# Shaping a nanobody against CusF

The target is CusF from Alcaligenaceae, a protein involved in copper and silver efflux. The site on it combines a short helical stretch with a neighbouring strand, and the binder is a 115-residue nanobody.

Target sequence: MMRTSAISAFFSFSLRCSAVMAAVAVPLAGVSQAAEPAVQAKASGEVRRVDAANGKVTIKHGAIPELELGAMTLVYRISPELIVLVKPGDNIRFTATRTDGQYWVIAID

Starting nanobody: QVQLVESGGGLVQAGGSLRLSCAASGFTSSIKSMAWYRQAPGKEREWVAAINPSTGDAKYADSVKGRFTISRDNAKNTVYLQMNSLKPEDTAVYYCYVYSTGFYWGQGTQVTVSA

The predicted pose of the binder on its target:
Amino acid sequence: MMRTSAISAFFSFSLRCSAVMAAVAVPLAGVSQAAEPAVQAKASGEVRRVDAANGKVTIKHGAIPELELGAMTLVYRISPELIVLVKPGDNIRFTATRTDGQYWVIAID
Amino acid sequence: QVQLVESGGGLVQAGGSLRLSCAASGFTSSIKSMAWYRQAPGKEREWVAAINPSTGDAKYADSVKGRFTISRDNAKNTVYLQMNSLKPEDTAVYYCYVYSTGFYWGQGTQVTVSA
Repeated sequence: MMRTSAISAFFSFSLRCSAVMAAVAVPLAGVSQAAEPAVQAKASGEVRRVDAANGKVTIKHGAIPELELGAMTLVYRISPELIVLVKPGDNIRFTATRTDGQYWVIAID
Repeated sequence: QVQLVESGGGLVQAGGSLRLSCAASGFTSSIKSMAWYRQAPGKEREWVAAINPSTGDAKYADSVKGRFTISRDNAKNTVYLQMNSLKPEDTAVYYCYVYSTGFYWGQGTQVTVSA
């Protein structure tokens, strides 16, 4: 019920995480890990590009140690209700997370 | 406390129009964005349109561009979806979705477009 087009891409990854305690009956052959608690990090950066059609925003930001990111320009996934809040050239404060190898903006202050 | 009340759904023939409303109440912080999603039987919920109520900036899914218009009345904390040139494939439950300090869903309103 709480699914969005951007979150649909999240669900359509469909297939895999890992767990260290993979006992004999790992139910996830090819999907083998327990979901970690989602690491969320607040950051700030400059919006460089907005691609609303594909749910992507490009942000130049400083290091985000909680996500193991250095200072860089990175493409983030973003839901449509958040992407309407940003334009190229904006300096924003945002909350980011990493899910299944993709980086998401999940809040904008 | 927080309430999203959708209205305006119904049955309409193809080519017709409907206007959906979503009245938001009980928010203690400003509403940052408002959106419409829809879910047809057997399909995943999909985004339809979103608006920044402060600037009026709107975005639309490709499937509805040129036919649907999202708008807002900030005095009433209400978002609208004007749906024109309706097609049977627009048949779905339409959900209001609001971002403030968190994300909130309405309960949905049925739109049925008959051939």

The target's helical stretch runs from P80 to L85 and is nonpolar apart from the acidic E81, while the strand contributes I106 to I108. The starting nanobody meets this surface with its three binding loops (CDR1, CDR2 and CDR3) and with framework residues Y37 and W47. Numbering is sequential along each chain and follows no antibody scheme.

All structures and effects on binding described here are predicted by computation, and none is measured in a laboratory. Each step changes the nanobody and is compared with the parent, the best design up to that point.

## CDR3 and the flanks of the helix

What does F103R do in CDR3?

The modelled interface improves, and the variant becomes the parent. F103 rests against target E81 and L82, whereas arginine gives up that packing and hydrogen-bonds to the backbone of target I106. A long, flexible hydrogen-bond donor seems to suit the exposed strand backbone better than a phenyl ring does.

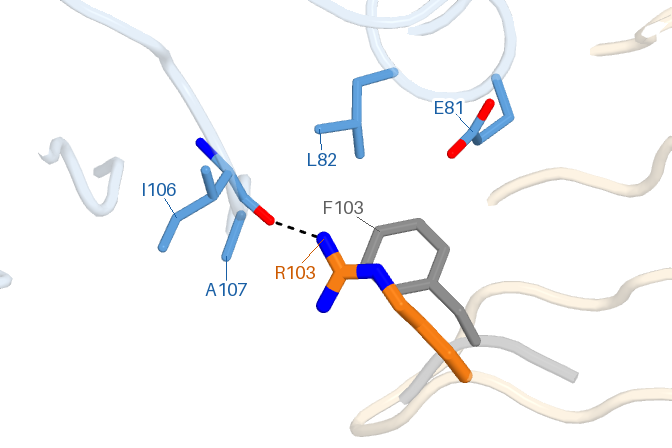
F103R near target E81, L82, I106 and A107, with the old side chain in gray, the new in orange and target residues in blue. These views use one predicted model apiece and draw its polar contacts as dashes; the text goes by what most predictions agree on, which may be fewer bonds.

How does A35R+K59L fare?

The modelled interface deteriorates sharply. In the parent, A35 in CDR1 only grazes target E81, and K59 in CDR2 lies against target A52 and V84. The variant cannot be placed reliably on the target. Arginine may be too large for the space around alanine, but the effects of the two changes cannot be separated.

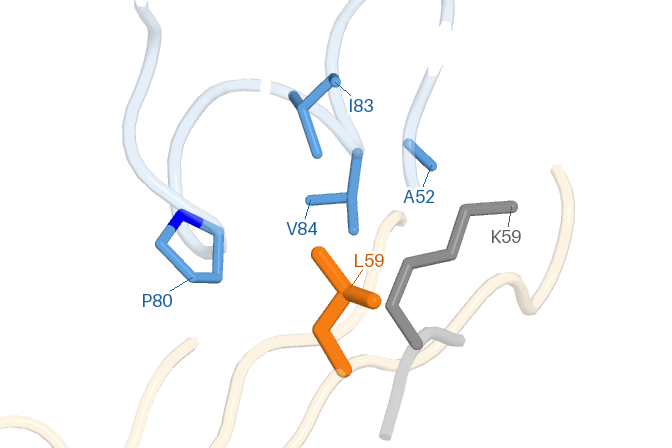
The K59L change beside target A52, P80, I83 and V84.

What follows from R103A?

A large deterioration of the modelled interface follows, so R103 stays. The hydrogen bond to the backbone of target I106 disappears, and alanine finds no consistent partner. A methyl group is probably too short to span the gap.

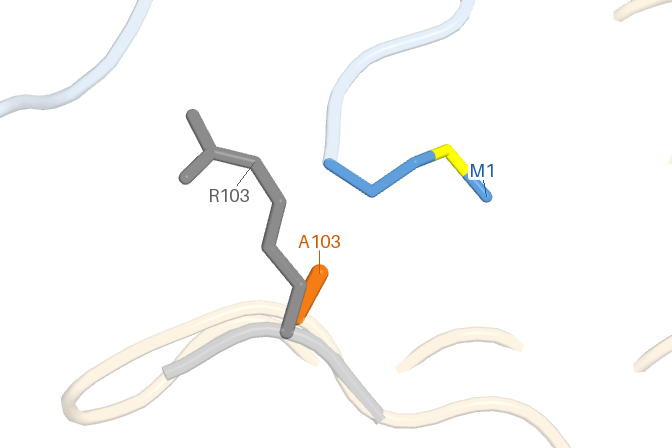
R103A with target M1, the old binder superposed on the new pose.

## CDR2 and the surface around target V84

What is the effect of I51P?

It makes the modelled interface much worse. I51 hardly reaches target V84, yet with proline there is no dependable arrangement of the complex. So faint a contact does not explain the result. Proline restricts the backbone and lacks an amide hydrogen, so it may distort the start of CDR2.

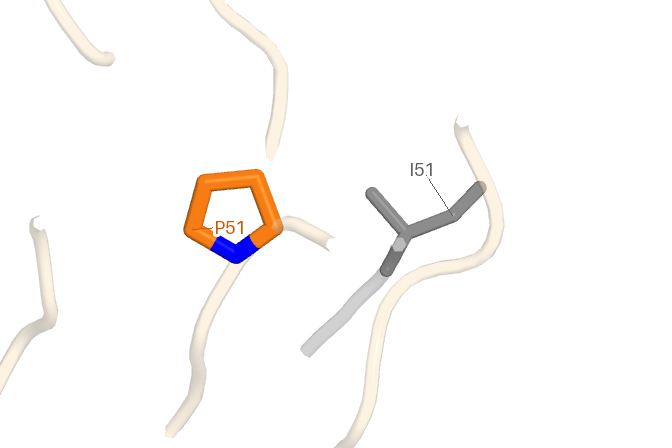
I51P, with no target residue near enough to be drawn.

And N52Y, one position along?

The modelled interface deteriorates severely. The binder's N52 both touches target V84 and hydrogen-bonds to its backbone, while the tyrosine variant has no trustworthy pose. A compact amide can approach the main chain closely, and a bulky ring probably cannot reproduce that geometry.

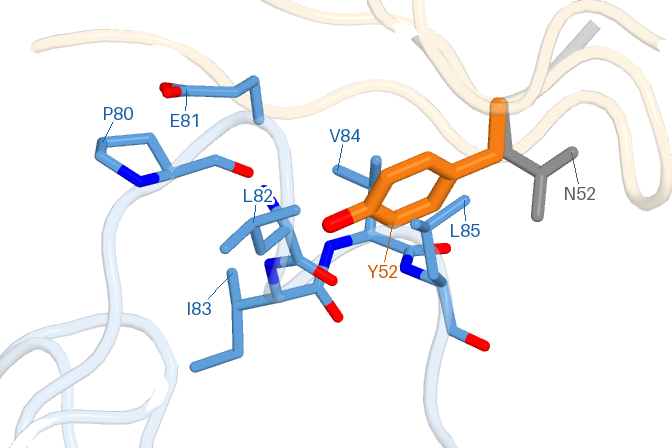
N52Y superposed on the earlier design's pose, alongside target P80 to L85.

What happens with D57T?

The modelled interface is essentially unchanged, and the parent keeps D57. Aspartate forms a salt bridge with target K87, whereas threonine leans on target V84. The new nonpolar contact may offset the lost charge pair, or that pair may contribute little in the first place.

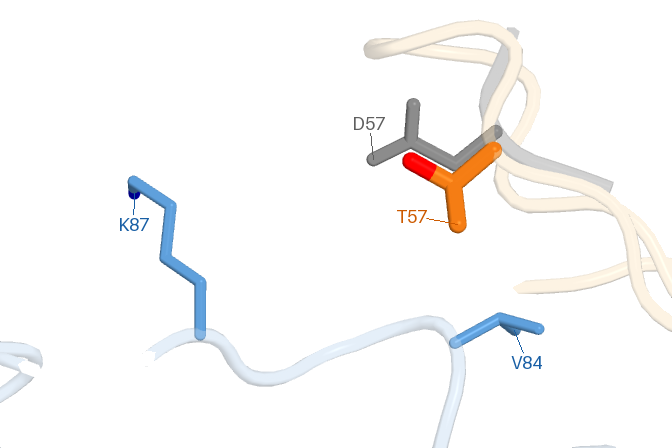
D57T with target V84 and K87.

Where does A50L lead?

It leads to a far poorer modelled interface. A50 sits against target E81, and with leucine the nanobody's placement becomes uncertain. The likely reason is space, since a position where a methyl group already meets the helix may have no room for a branched chain.

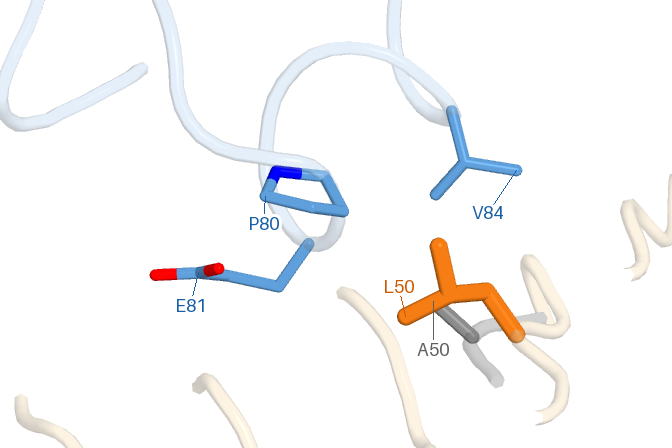
A50L next to target P80, E81 and V84.

## The loops along the helix and strand

What does K32H do in CDR1?

The modelled interface deteriorates greatly. K32 lies along target L85 and hydrogen-bonds to the backbone of target I108, but the histidine variant yields no reliable complex. Lysine offers a flexible hydrocarbon stem ending in an amine, and a shorter, stiffer ring probably cannot serve both helix and strand.

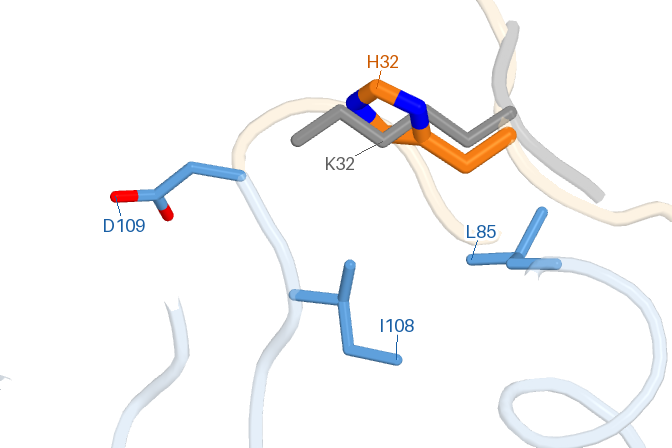
K32H overlaid on the earlier design's pose, with target L85, I108 and D109.

How does D57E+R103A compare with the parent?

Its modelled interface is much worse. The parent's salt bridge from D57 to target K87 and hydrogen bond from R103 to target I106 give way to an uncertain pose. R103A is already very damaging alone and could account for this, so little can be concluded about glutamate at position 57.

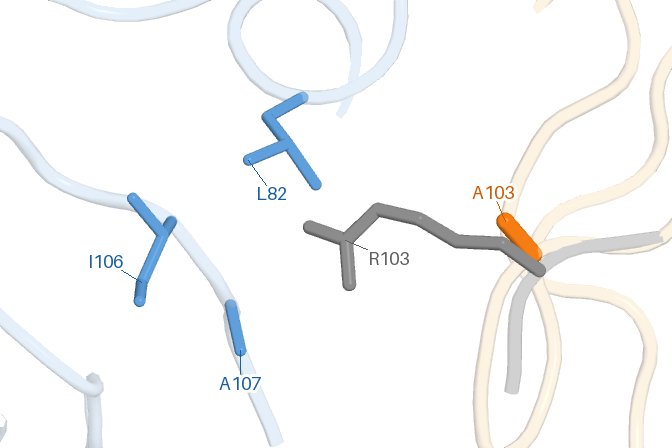
The R103A change overlaid on the earlier design's pose, with target L82, I106 and A107.

What comes of S33I+D57H?

The modelled interface deteriorates steeply. Isoleucine trades the hydrogen bond from S33 to the backbone of target E81 for packing against target E81, L82, V84 and L85. Histidine loses the salt bridge to target K87 and only brushes target V84. Elsewhere, the binder's N52 loses its hydrogen bond and packing with V84, and its K59 leaves target A52. Isoleucine may be nudging the helix away from CDR2, though either change could be responsible.

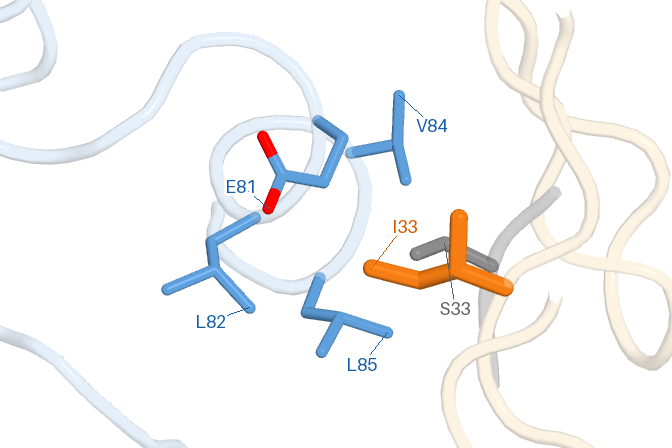
The S33I change among target E81, L82, V84 and L85.

What about S33V on its own?

The modelled interface holds about level, and S33 is retained. Valine gives up the backbone hydrogen bond but nestles against target E81, V84 and L85, while the binder's K59 gains contact with target I83. Packing by a small side chain appears to compensate for the lost polar contact.

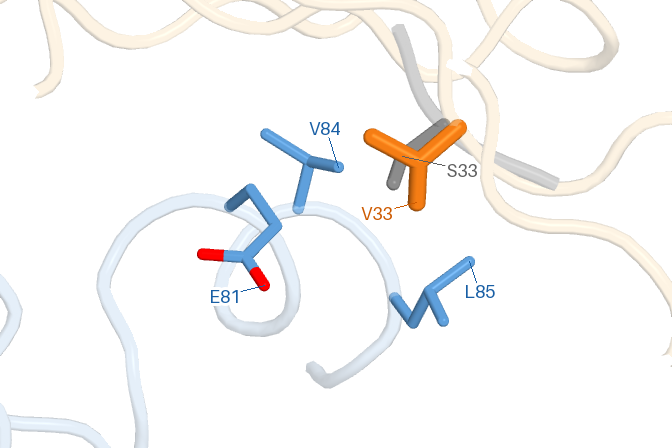
S33V with target E81, V84 and L85.

How does the design respond to K32V?

Its modelled interface worsens drastically. No credible pose replaces the one in which lysine contacts target L85 and the backbone of I108. Valine is nonpolar enough for a leucine neighbour, but its side chain is short and cannot donate a hydrogen bond. Together with K32H, this suggests that reach matters here.

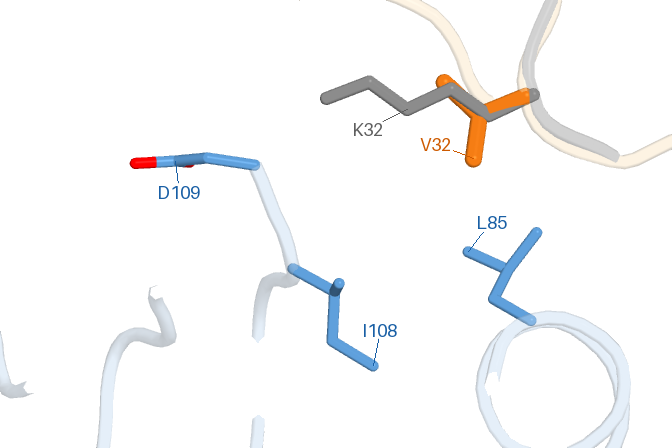
K32V placed on the earlier design's pose, near target L85, I108 and D109.

## CDR3 and the surroundings of target E81

What does R103P bring?

It brings a major deterioration of the modelled interface. Like alanine, proline loses the hydrogen bond to target I106 and keeps no stable contact with the target. It may also strain CDR3, although lost reach would explain both results.

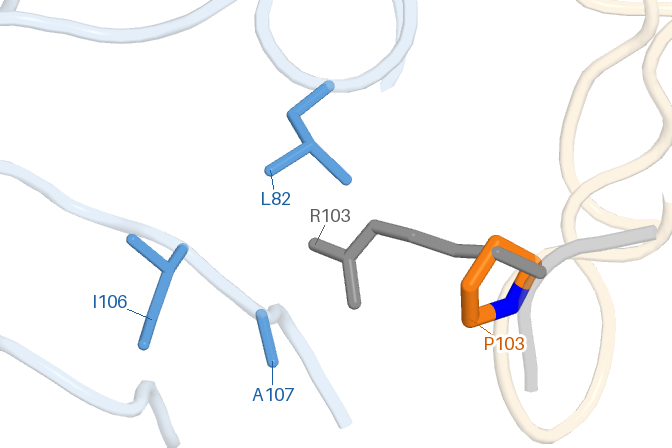
R103P beside target L82, I106 and A107.

How does Y97L turn out?

The modelled interface improves, and L97 joins R103 in the parent. Leucine touches target E81 as tyrosine does, so the new contacts appear elsewhere. The binder's R103 adds a salt bridge to target E81 and a hydrogen bond to target S79, and its A50 now meets target P80. Removing the large ring plausibly lets arginine and the helix settle together.

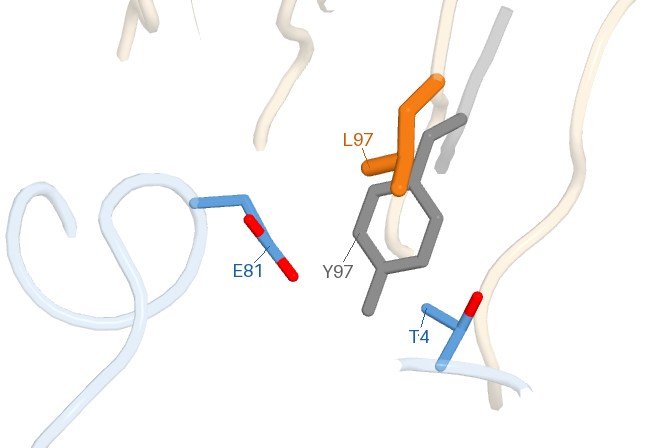
Y97L with target T4 and E81.

What is the result of K32M+Y99T?

The modelled interface deteriorates badly. Methionine still touches target L85, but threonine loses the tyrosine's packing against target L82 and L85 and merely skims E81. Neither position retains its hydrogen bond to the backbone of target I108.

The binder's S33 and N52 gain packing against target E81 and L85, respectively. However, its N52 loses the hydrogen bond to target V84, R103 loses the one to target S79, and A50 parts from target P80. Releasing the strand may shift the whole nanobody, though neither change is tested alone.

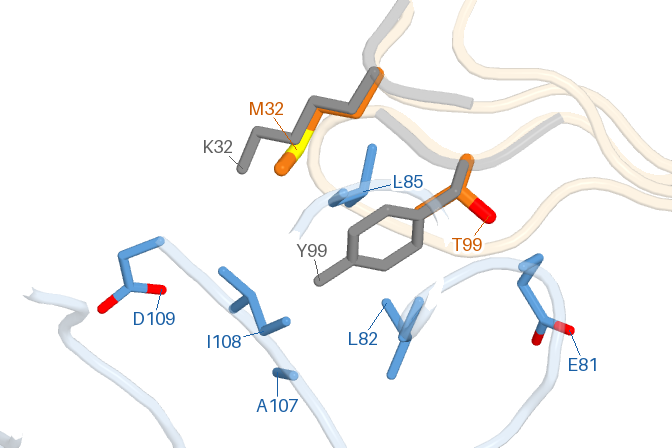
K32M+Y99T with target E81, L82, L85 and A107 to D109.

What does R103F do now that L97 is present?

The modelled interface deteriorates, and arginine is kept. Phenylalanine again rests on target E81 and L82, and the binder's Y37 gains packing against E81. This apparently cannot replace the salt bridge to target E81 and the hydrogen bonds to target S79 and I106. The drop is milder than those for alanine and proline in the earlier parent, perhaps because the ring still reaches the target.

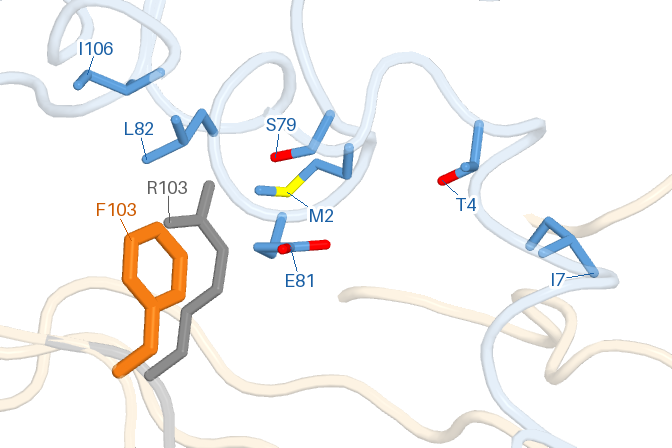
R103F among target residues including S79, E81, L82 and I106.

## CDR2 and CDR3 on either side of the helix

What happens with D57Y+K59E in CDR2?

The modelled interface improves, and both changes pass into the parent. By this step D57 has no salt bridge to target K87 and scarcely meets target V84, whereas tyrosine packs against that valine. Glutamate touches target A52 and V84 just as lysine does, despite the reversed charge. Better coverage of V84 is a plausible cause, but neither change can be credited alone.

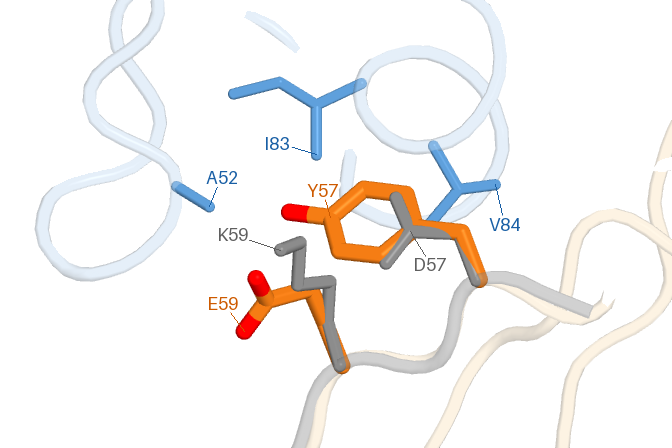
D57Y+K59E beside target A52, I83 and V84.

How does L97V+R103A fare?

The modelled interface becomes far worse. Valine retains only a glancing contact with target E81. Alanine just grazes target M2 and E81, losing arginine's polar links to target S79, E81 and I106. The binder's S33 and Y99 pick up packing against E81, evidently without making up the difference. The result agrees with R103A alone and leaves valine's own effect unknown.

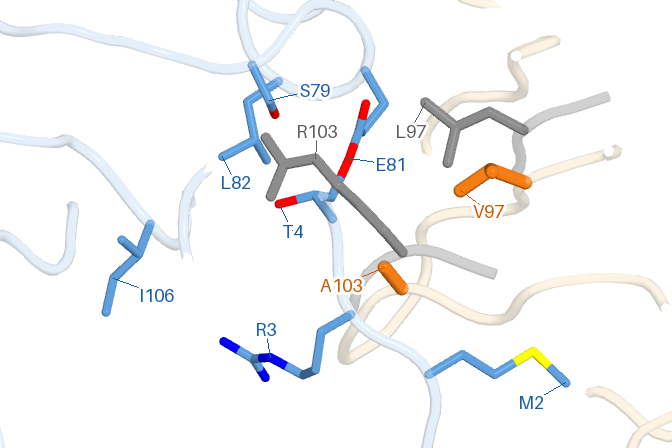
L97V+R103A with target residues including M2, S79, E81, L82 and I106.

What is the effect of N52F?

The modelled interface deteriorates markedly, by a wide enough margin to leave N52 firmly in place. Phenylalanine lies against target V84 and L85 but cannot form asparagine's hydrogen bond to the V84 backbone. Taken with N52Y, this suggests that a compact polar side chain is worth more here than aromatic surface.

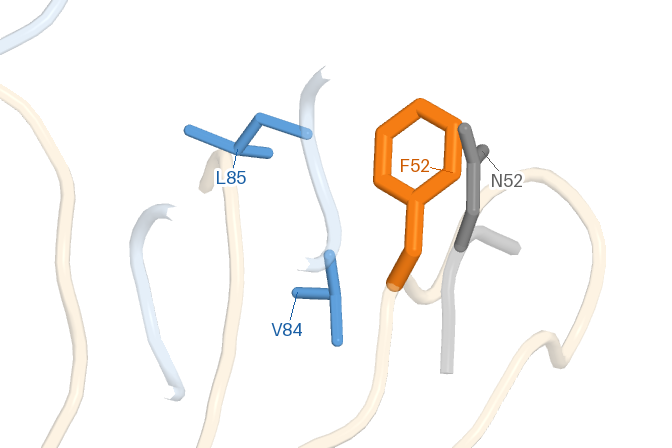
N52F against target V84 and L85.

## The interface as a whole

The best design carries D57Y+K59E+Y97L+F103R. Its modelled interface is far better than that of the starting nanobody and is predicted with confidence.

Final nanobody: QVQLVESGGGLVQAGGSLRLSCAASGFTSSIKSMAWYRQAPGKEREWVAAINPSTGYAEYADSVKGRFTISRDNAKNTVYLQMNSLKPEDTAVYYCLVYSTGRYWGQGTQVTVSA

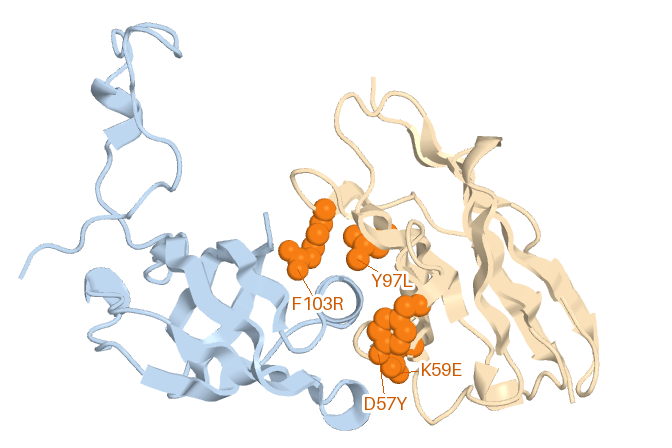
The final complex, with the target in pale blue, the binder in pale orange and side chains that differ from the start as orange spheres.

What does CusF want from a binder?

The predictions favor nonpolar cover for the helix, framed by hydrogen bonds to the target's backbone. Along the strand they favor long side chains with polar tips: the binder's K32 and Y99 reach target I108 while covering L85, and its R103 reaches target I106. With leucine at binder position 97, that arginine also engages target S79 and E81. Framework Y37 hydrogen-bonds to target E81 and W47 rests on target P80, although neither is varied.

Close to the helix, the predictions favor small binder residues: alanine at 50, asparagine at 52, and serine or valine at 33. Positions 57 and 59 allow more variety, with tyrosine and glutamate favored as a pair beside target V84.

They disfavor short side chains at binder position 103, histidine or valine at 32, aromatic rings at 52, leucine at 50 and proline at 51. Where a change trades a backbone hydrogen bond for extra packing, the modelled interface at best stays level.